Replacements in a nanobody against a DUF6690 protein

A methionine in a methionine-proline-histidine-proline stretch of loop was the most distinctive residue of this site. Beside that loop lay a sheet carrying arginines, a lysine, aspartates and a valine. The target was a DUF6690 domain-containing protein from Planctomycetota, possibly just one domain of it, and the binder was a 115-residue nanobody. Every structure and binding outcome here came from prediction, and none from measurement.

Target sequence: MRRWPRVSTGMPHPQLQGYRVSLVSGTNLGDVAGSLTYFFNARQQVQRITLRGTTGDPGALASLLASRFHFVRRLTNDPGLVCYESVDSHNRTNGTLKIRTAHTIDASRPYTRFEVDLVIDRPEW

Starting nanobody: QVQLQESGGGLVQPGGSLRLSCAASGSTFDLDDGGWYRQPPGKQREWVATITPHDRTYYADSVKGRFAISRDNAKNTVYLQMNDLKPEDTAVYYCNADSMGESSWGQGTQVTVSS

Numbering runs sequentially along each chain and follows no antibody scheme. In the starting model, the binder's CDR1 lay against the sheet and target M11, CDR2 spanned target H13, P14 and the stretch from T93 to T96, and CDR3 reached target G10, M11, R20 and R52. Each mutant was built on the current lead, initially the starting nanobody, and compared with it. Replacements always refer to the binder.

Mutant 1 combined H54->F and S99->G. In CDR2, H54 had rested on target T93, N94, G95 and V119 and hydrogen-bonded to T96, D121 and the N94 backbone. S99 in CDR3 had hydrogen-bonded to target R52. When the pair was modeled, the stability of the complex was essentially unaffected, so the lead stayed. F54 filled the same spot without the hydrogen bonds, and G99 made no lasting contact. Extra ring packing may have offset the lost polar bonds.

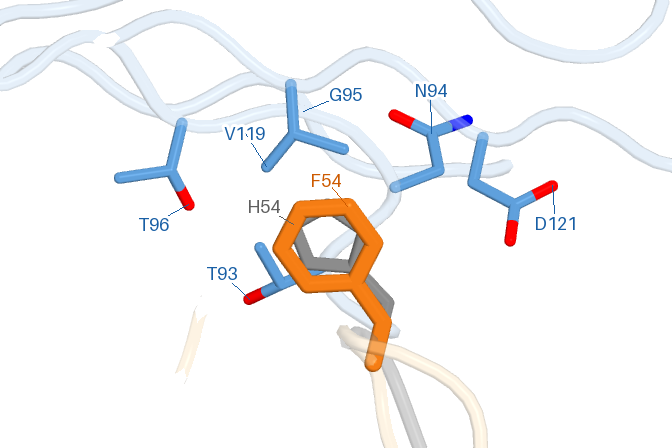
H54->F beside target T93 to T96, V119 and D121, with the old side chain gray, the new one orange and target residues blue. These views use one predicted model apiece and draw its polar contacts as dashes; only those that persist from model to model count as bonds in the text.

Mutant 2 carried T28->P and P53->D. T28 in CDR1 had only grazed target K98 and R100, while P53 in CDR2 had leaned on target R48 and V119. The replacements left the predicted hold on the target about as it was, and neither was kept. The binder shifted, with P28 against target R100 and both D53 and binder D32 forming salt bridges to target K98. Binder L31 came off target T96, D117 and V119, so new charge pairs seemingly just made up for lost packing.

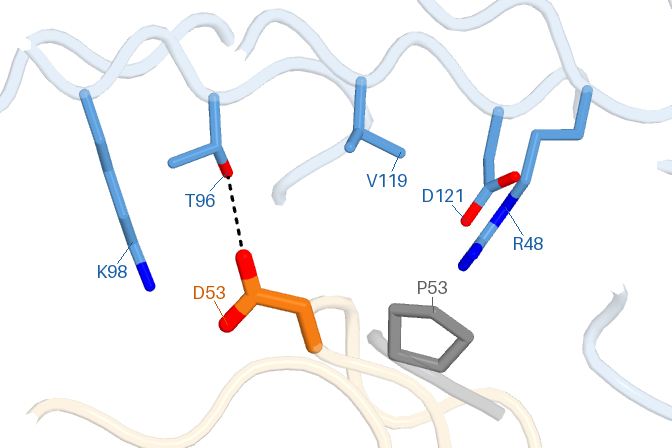
P53->D with target R48, T96, K98, V119 and D121.

Mutant 3 tried D30->Y and D33->N. Both CDR1 aspartates had formed salt bridges, D30 with target K98 and D33 with target R48, and D33 had also lain against target M11. According to the model, the pair likely diminished binding greatly, and it was dropped. No reliable binding arrangement emerged. Removing two negative charges that faced positive ones was a plausible cause, though this mutant could not apportion the blame.

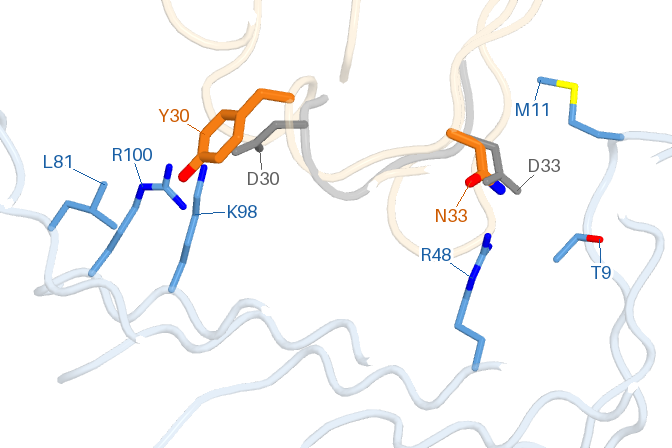
D30->Y and D33->N laid onto the earlier pose, near target M11, R48, K98 and R100.

Mutant 4 made the replacements T28->R and D30->E, at the threonine that skimmed target K98 and R100 and the aspartate paired with K98. Predicted affinity came out flat, and the lead was unchanged. E30 preserved the salt bridge, suggesting that either acid could serve there. R28 paired with target E115 and D117 but also approached target R52, whose like charge may have canceled the benefit.

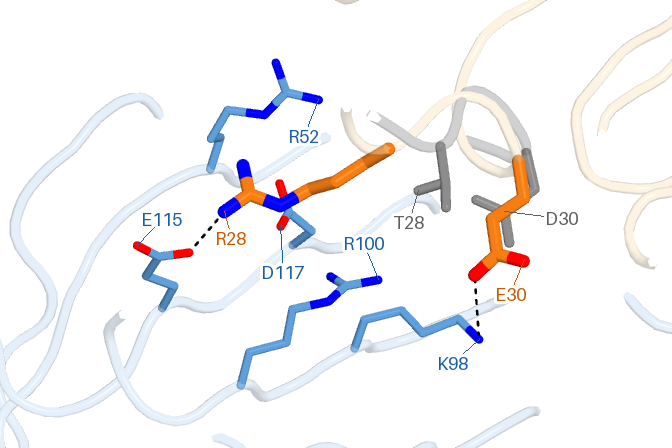
T28->R and D30->E with target R52, K98, R100, E115 and D117.

Mutant 5 paired L31->R with G101->T. L31 in CDR1 had nestled among target T96, K98, D117 and V119, and G101 in CDR3 had brushed target S8 and G10. The prediction flagged a large affinity loss, and both were discarded. The model could not place this binder with confidence. Arginine may have been a poor fit on a leucine-sized patch next to a lysine, or threonine may have crowded the target where glycine had fitted.

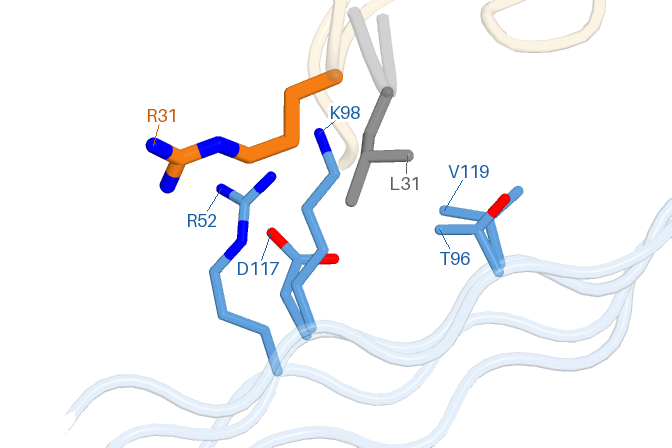
L31->R with target R52, T96, K98, D117 and V119.

Mutant 6 joined D33->H to R56->W. D33 had contacted target M11 and R48, while R56 in CDR2 had lain against target R122, close to both its positive charge and that of R92. This one was expected to bind far worse and was set aside. With no dependable pose, there were no new contacts to read. Histidine, being mostly neutral, would have given up the salt bridge to R48, although the bulky tryptophan was also a suspect.

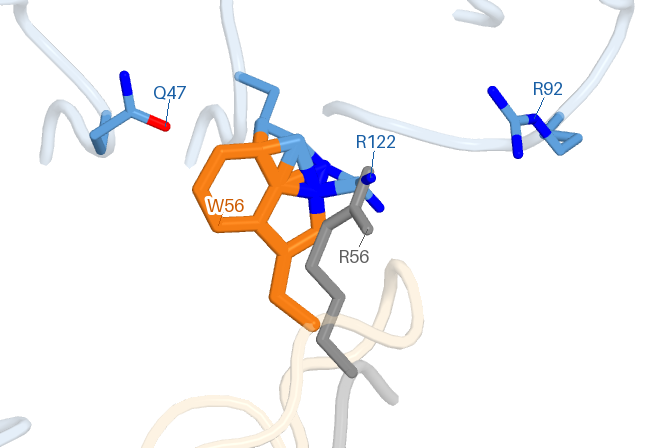
R56->W with target Q47, R92 and R122.

Mutant 7 took R56->W with Y58->E. R56 had sat by target R92 and R122, and Y58 in CDR2 had covered target H13 and P14. In the model, the complex was neither stabilized nor destabilized to speak of, so the lead held. In a shifted pose, W56 lay on target D88, R92 and R122 and hydrogen-bonded to the T93 backbone, while E58 hardly reached R122 and binder L31 lost packing. Gains and losses apparently balanced. Tryptophan could thus be tolerated at 56, which pointed toward D33->H as the trouble in mutant 6.

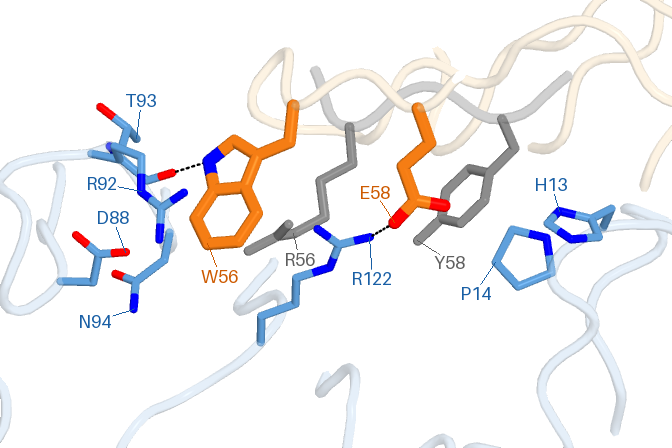
R56->W and Y58->E with target H13, P14, D88, R92, T93 and R122.

Mutant 8 was G34->M alone, at a CDR1 glycine in marginal contact with target M11. It left the computed grip much as before and was not adopted. M34 was just as marginal against M11, so the larger side chain probably added little to the interface. Elsewhere, binder T28 gained contact with target D117, while binder Y37 lost contact with M11.

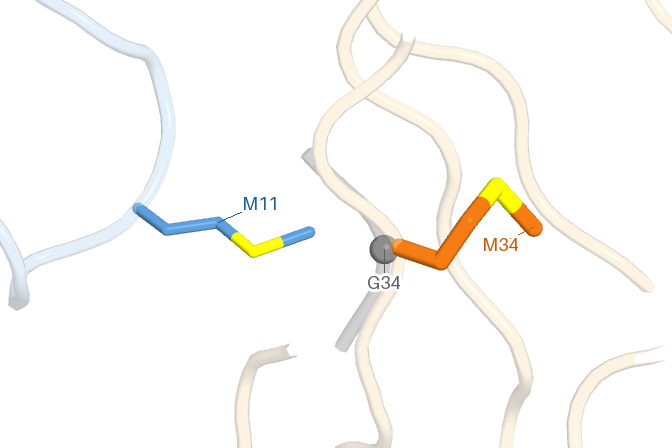
G34->M beside target M11.

Mutant 9 combined D33->Q and R56->S, replacing the partner of target R48 and M11 and the arginine next to target R92 and R122. The model indicated that binding was likely much diminished, and the pair was rejected. Again it found no trustworthy pose. Asparagine, histidine and glutamine at 33 had each now accompanied a collapse. Each came with a second replacement, but the simplest inference was that target R48 needed a negative charge opposite it.

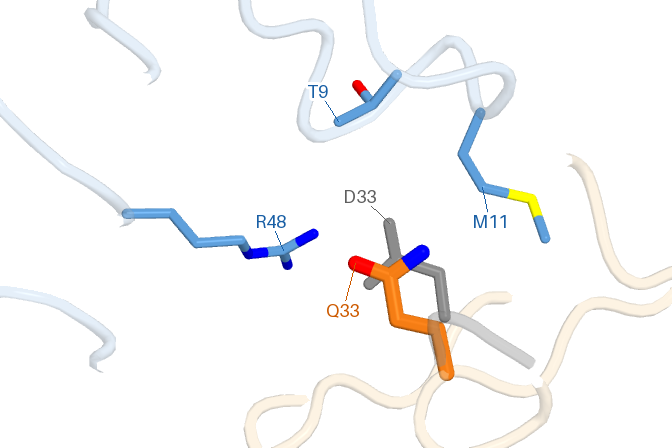
D33->Q laid onto the earlier pose, near target T9, M11 and R48.

Mutant 10 was the single replacement M100->Q in CDR3. M100 had lain on target R20 and R52, with its backbone hydrogen-bonded to R20. Predicted affinity went up, and this became the current lead. Q100 kept the backbone bond and the contact with R52. Binder F29 settled onto target R52 and D117, while binder L31 lost contact with T96, D117 and V119. A polar amide may have suited the arginine-rich surroundings better than methionine, but the contacts did not clearly explain the gain.

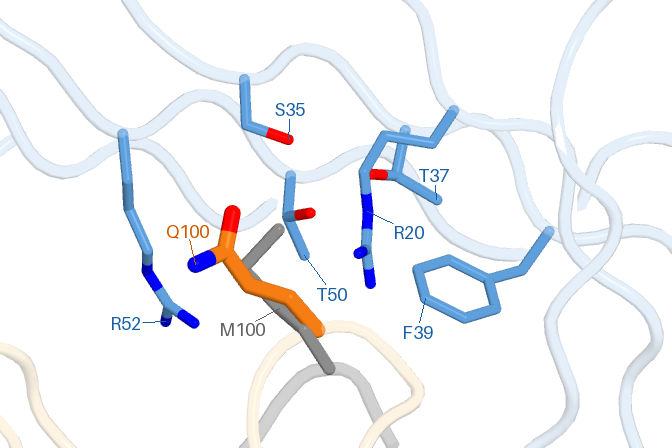
M100->Q with target R20, T37, F39, T50 and R52.

Mutant 11 tried R56->N and Y58->F. In the current lead, R56 had formed a salt bridge with target D88 and touched P123, still near R92, while Y58 had rested on target H13. The model flagged a large drop in affinity, so neither was carried forward. The binder moved, leaving N56 hydrogen-bonded to the target T93 backbone and F58 on target P12. Binder F29 lost its contacts, and framework W47 left target H13. Losing the D88 salt bridge may have let the pose slip.

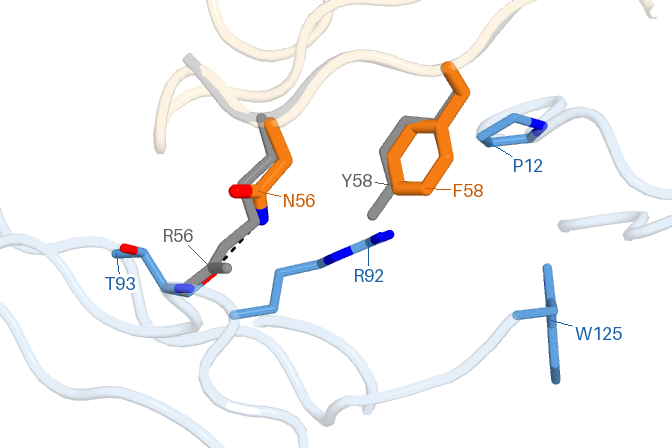
R56->N and Y58->F, with the old binder laid onto the new pose, near target P12, R92, T93 and W125.

Mutant 12 was F29->V, shrinking the CDR1 residue that had lain on target R52 and D117. It was predicted to bind about the same, and phenylalanine stayed. V29 had no persistent contact with the target, which suggested that the ring's packing had contributed little.

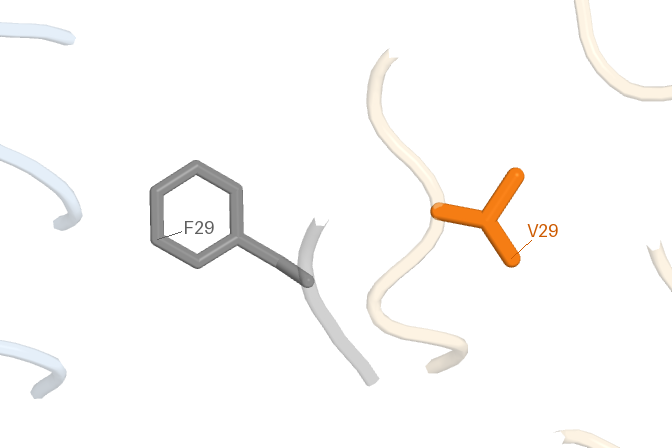
F29->V, with the old binder laid onto the new pose and no target residue near enough to draw.

Mutant 13 isolated R56->N, removing the arginine that had paired with target D88 and touched P123. When it was modeled, the complex was destabilized, and the lead was retained. N56 only skirted target R92 and P123, and binder P53 came off target D121. The short, neutral side chain could not replace the salt bridge, which probably explained this loss and part of the larger one in mutant 11.

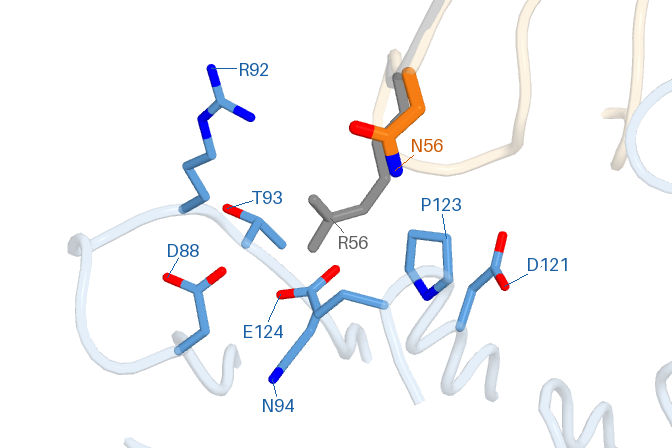
R56->N with target D88, R92, T93, D121 and P123.

Mutant 14 brought together G34->M and Y58->F. G34 had scarcely met target M11, and Y58 had sat on target H13. The pair tightened the predicted hold, and both entered the current lead. M34 remained peripheral, but F58 spread across target H13, P14 and W125. CDR1 also rearranged, with binder S27 and D30 making new contacts to target K98 as F29 let go. A ring without its hydroxyl plausibly suited that proline and tryptophan surface. However, Y58->F was never tested alone and had been part of the loss in mutant 11, so the credit belonged to the pair.

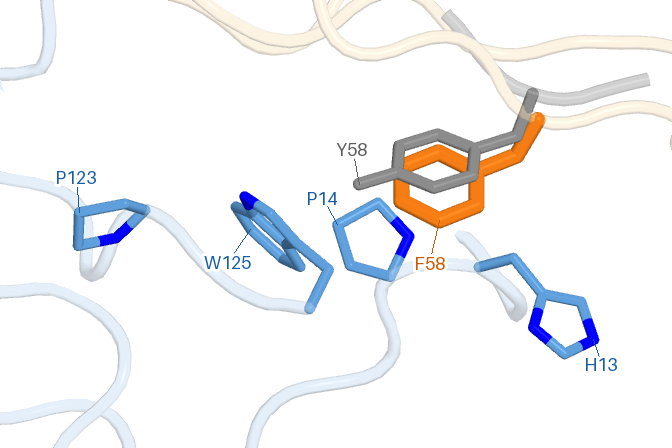
Y58->F with target H13, P14, P123 and W125.

Mutant 15 applied R56->N to this lead, where R56 had lain on target W125 and hydrogen-bonded to the P123 backbone, with R92 nearby. By the model's account, it likely had no real effect on binding, and arginine was kept. N56 still touched W125. This time there had been no D88 salt bridge to lose, which may be why a replacement that hurt in mutant 13 was tolerated.

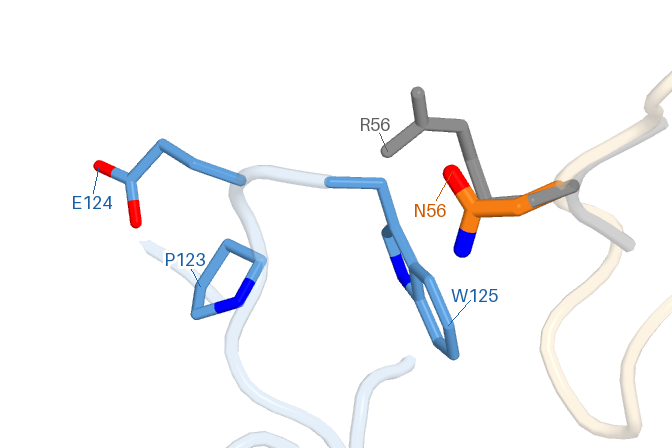
R56->N with target P123, E124 and W125.

Mutant 16 carried D32->Q and S99->D. D32 in CDR1 had been at the fringe of target R52, and S99 had hydrogen-bonded to that same arginine. Computed affinity rose, making this the current lead. Q32 made no stable contact, while D99 formed a salt bridge with R52. Binder Q100 gained a hydrogen bond to target R20 and packing on F39, and binder G101 made a backbone-to-backbone bond with target S8, though binder P53 lost contact with R48 and V119. The new charge pair probably anchored CDR3, but neither replacement was tested separately.

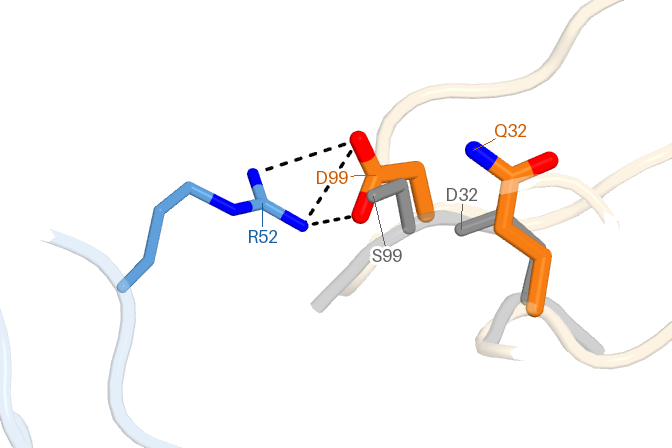
S99->D and D32->Q with target R52.

Mutant 17 was G35->I, at a CDR1 glycine that had only just reached target M11. The prediction suggested no real change in affinity, and it was not kept. I35 did pack against M11, and binder Y37 and D98 gained contacts around target G10. However, binder N96 came off M11, and binder T50 lost its contacts with target H13 and P14. The added bulk seemed to trade one set of loop contacts for another.

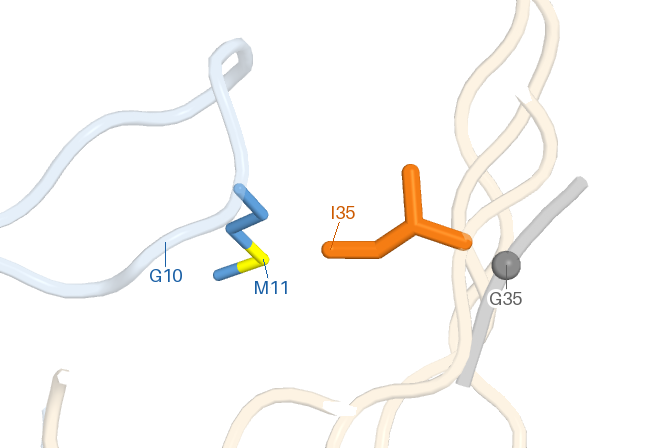
G35->I with target G10 and M11.

The best design overall was mutant 16, which carried D32->Q, G34->M, Y58->F, S99->D and M100->Q. It was predicted to bind far better than the starting nanobody, with a confidently modeled interface.

Final nanobody: QVQLQESGGGLVQPGGSLRLSCAASGSTFDLQDMGWYRQPPGKQREWVATITPHDRTFYADSVKGRFAISRDNAKNTVYLQMNDLKPEDTAVYYCNADDQGESSWGQGTQVTVSS

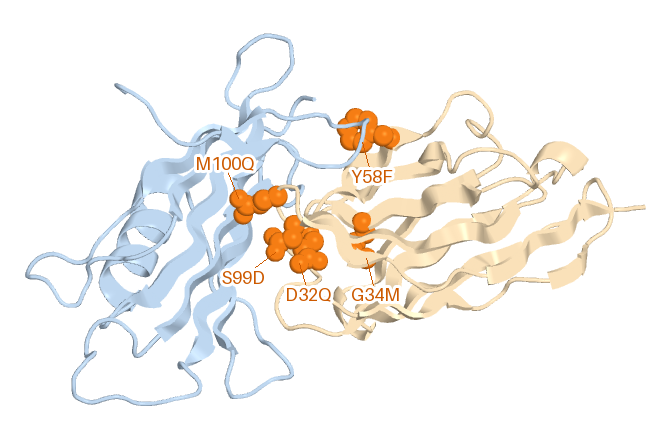
The whole final complex, with the target pale blue, the binder pale orange and side chains that differ from the start as orange spheres.

The predictions favored a binder that met this target's positive charges with acids: D33 for target R48, D99 for target R52, and aspartate or glutamate at 30 for target K98. Glutamine was preferred over methionine at 100, where it finally hydrogen-bonded to target R20 and T50 and lay on F39, next to the backbone bond from binder G101 to target S8.

The favored design also wrapped the target loop, with binder D33, T50, N96 and D98 around M11, framework W47 on P12 and H13, and F58 on H13, P14 and W125. Binder L31 was back on the patch around target V119, and H54 supplied hydrogen bonds near target T96 and D121, although phenylalanine was tolerated there. Arginine at 56 seemed to matter mainly when it reached target D88.

The predictions argued most strongly against mutants that removed the acid at 33, and against combining arginine at 31 with threonine at 101. Extra bulk at 34 or 35 brought no predicted gain by itself, and neither did new contacts that displaced existing ones.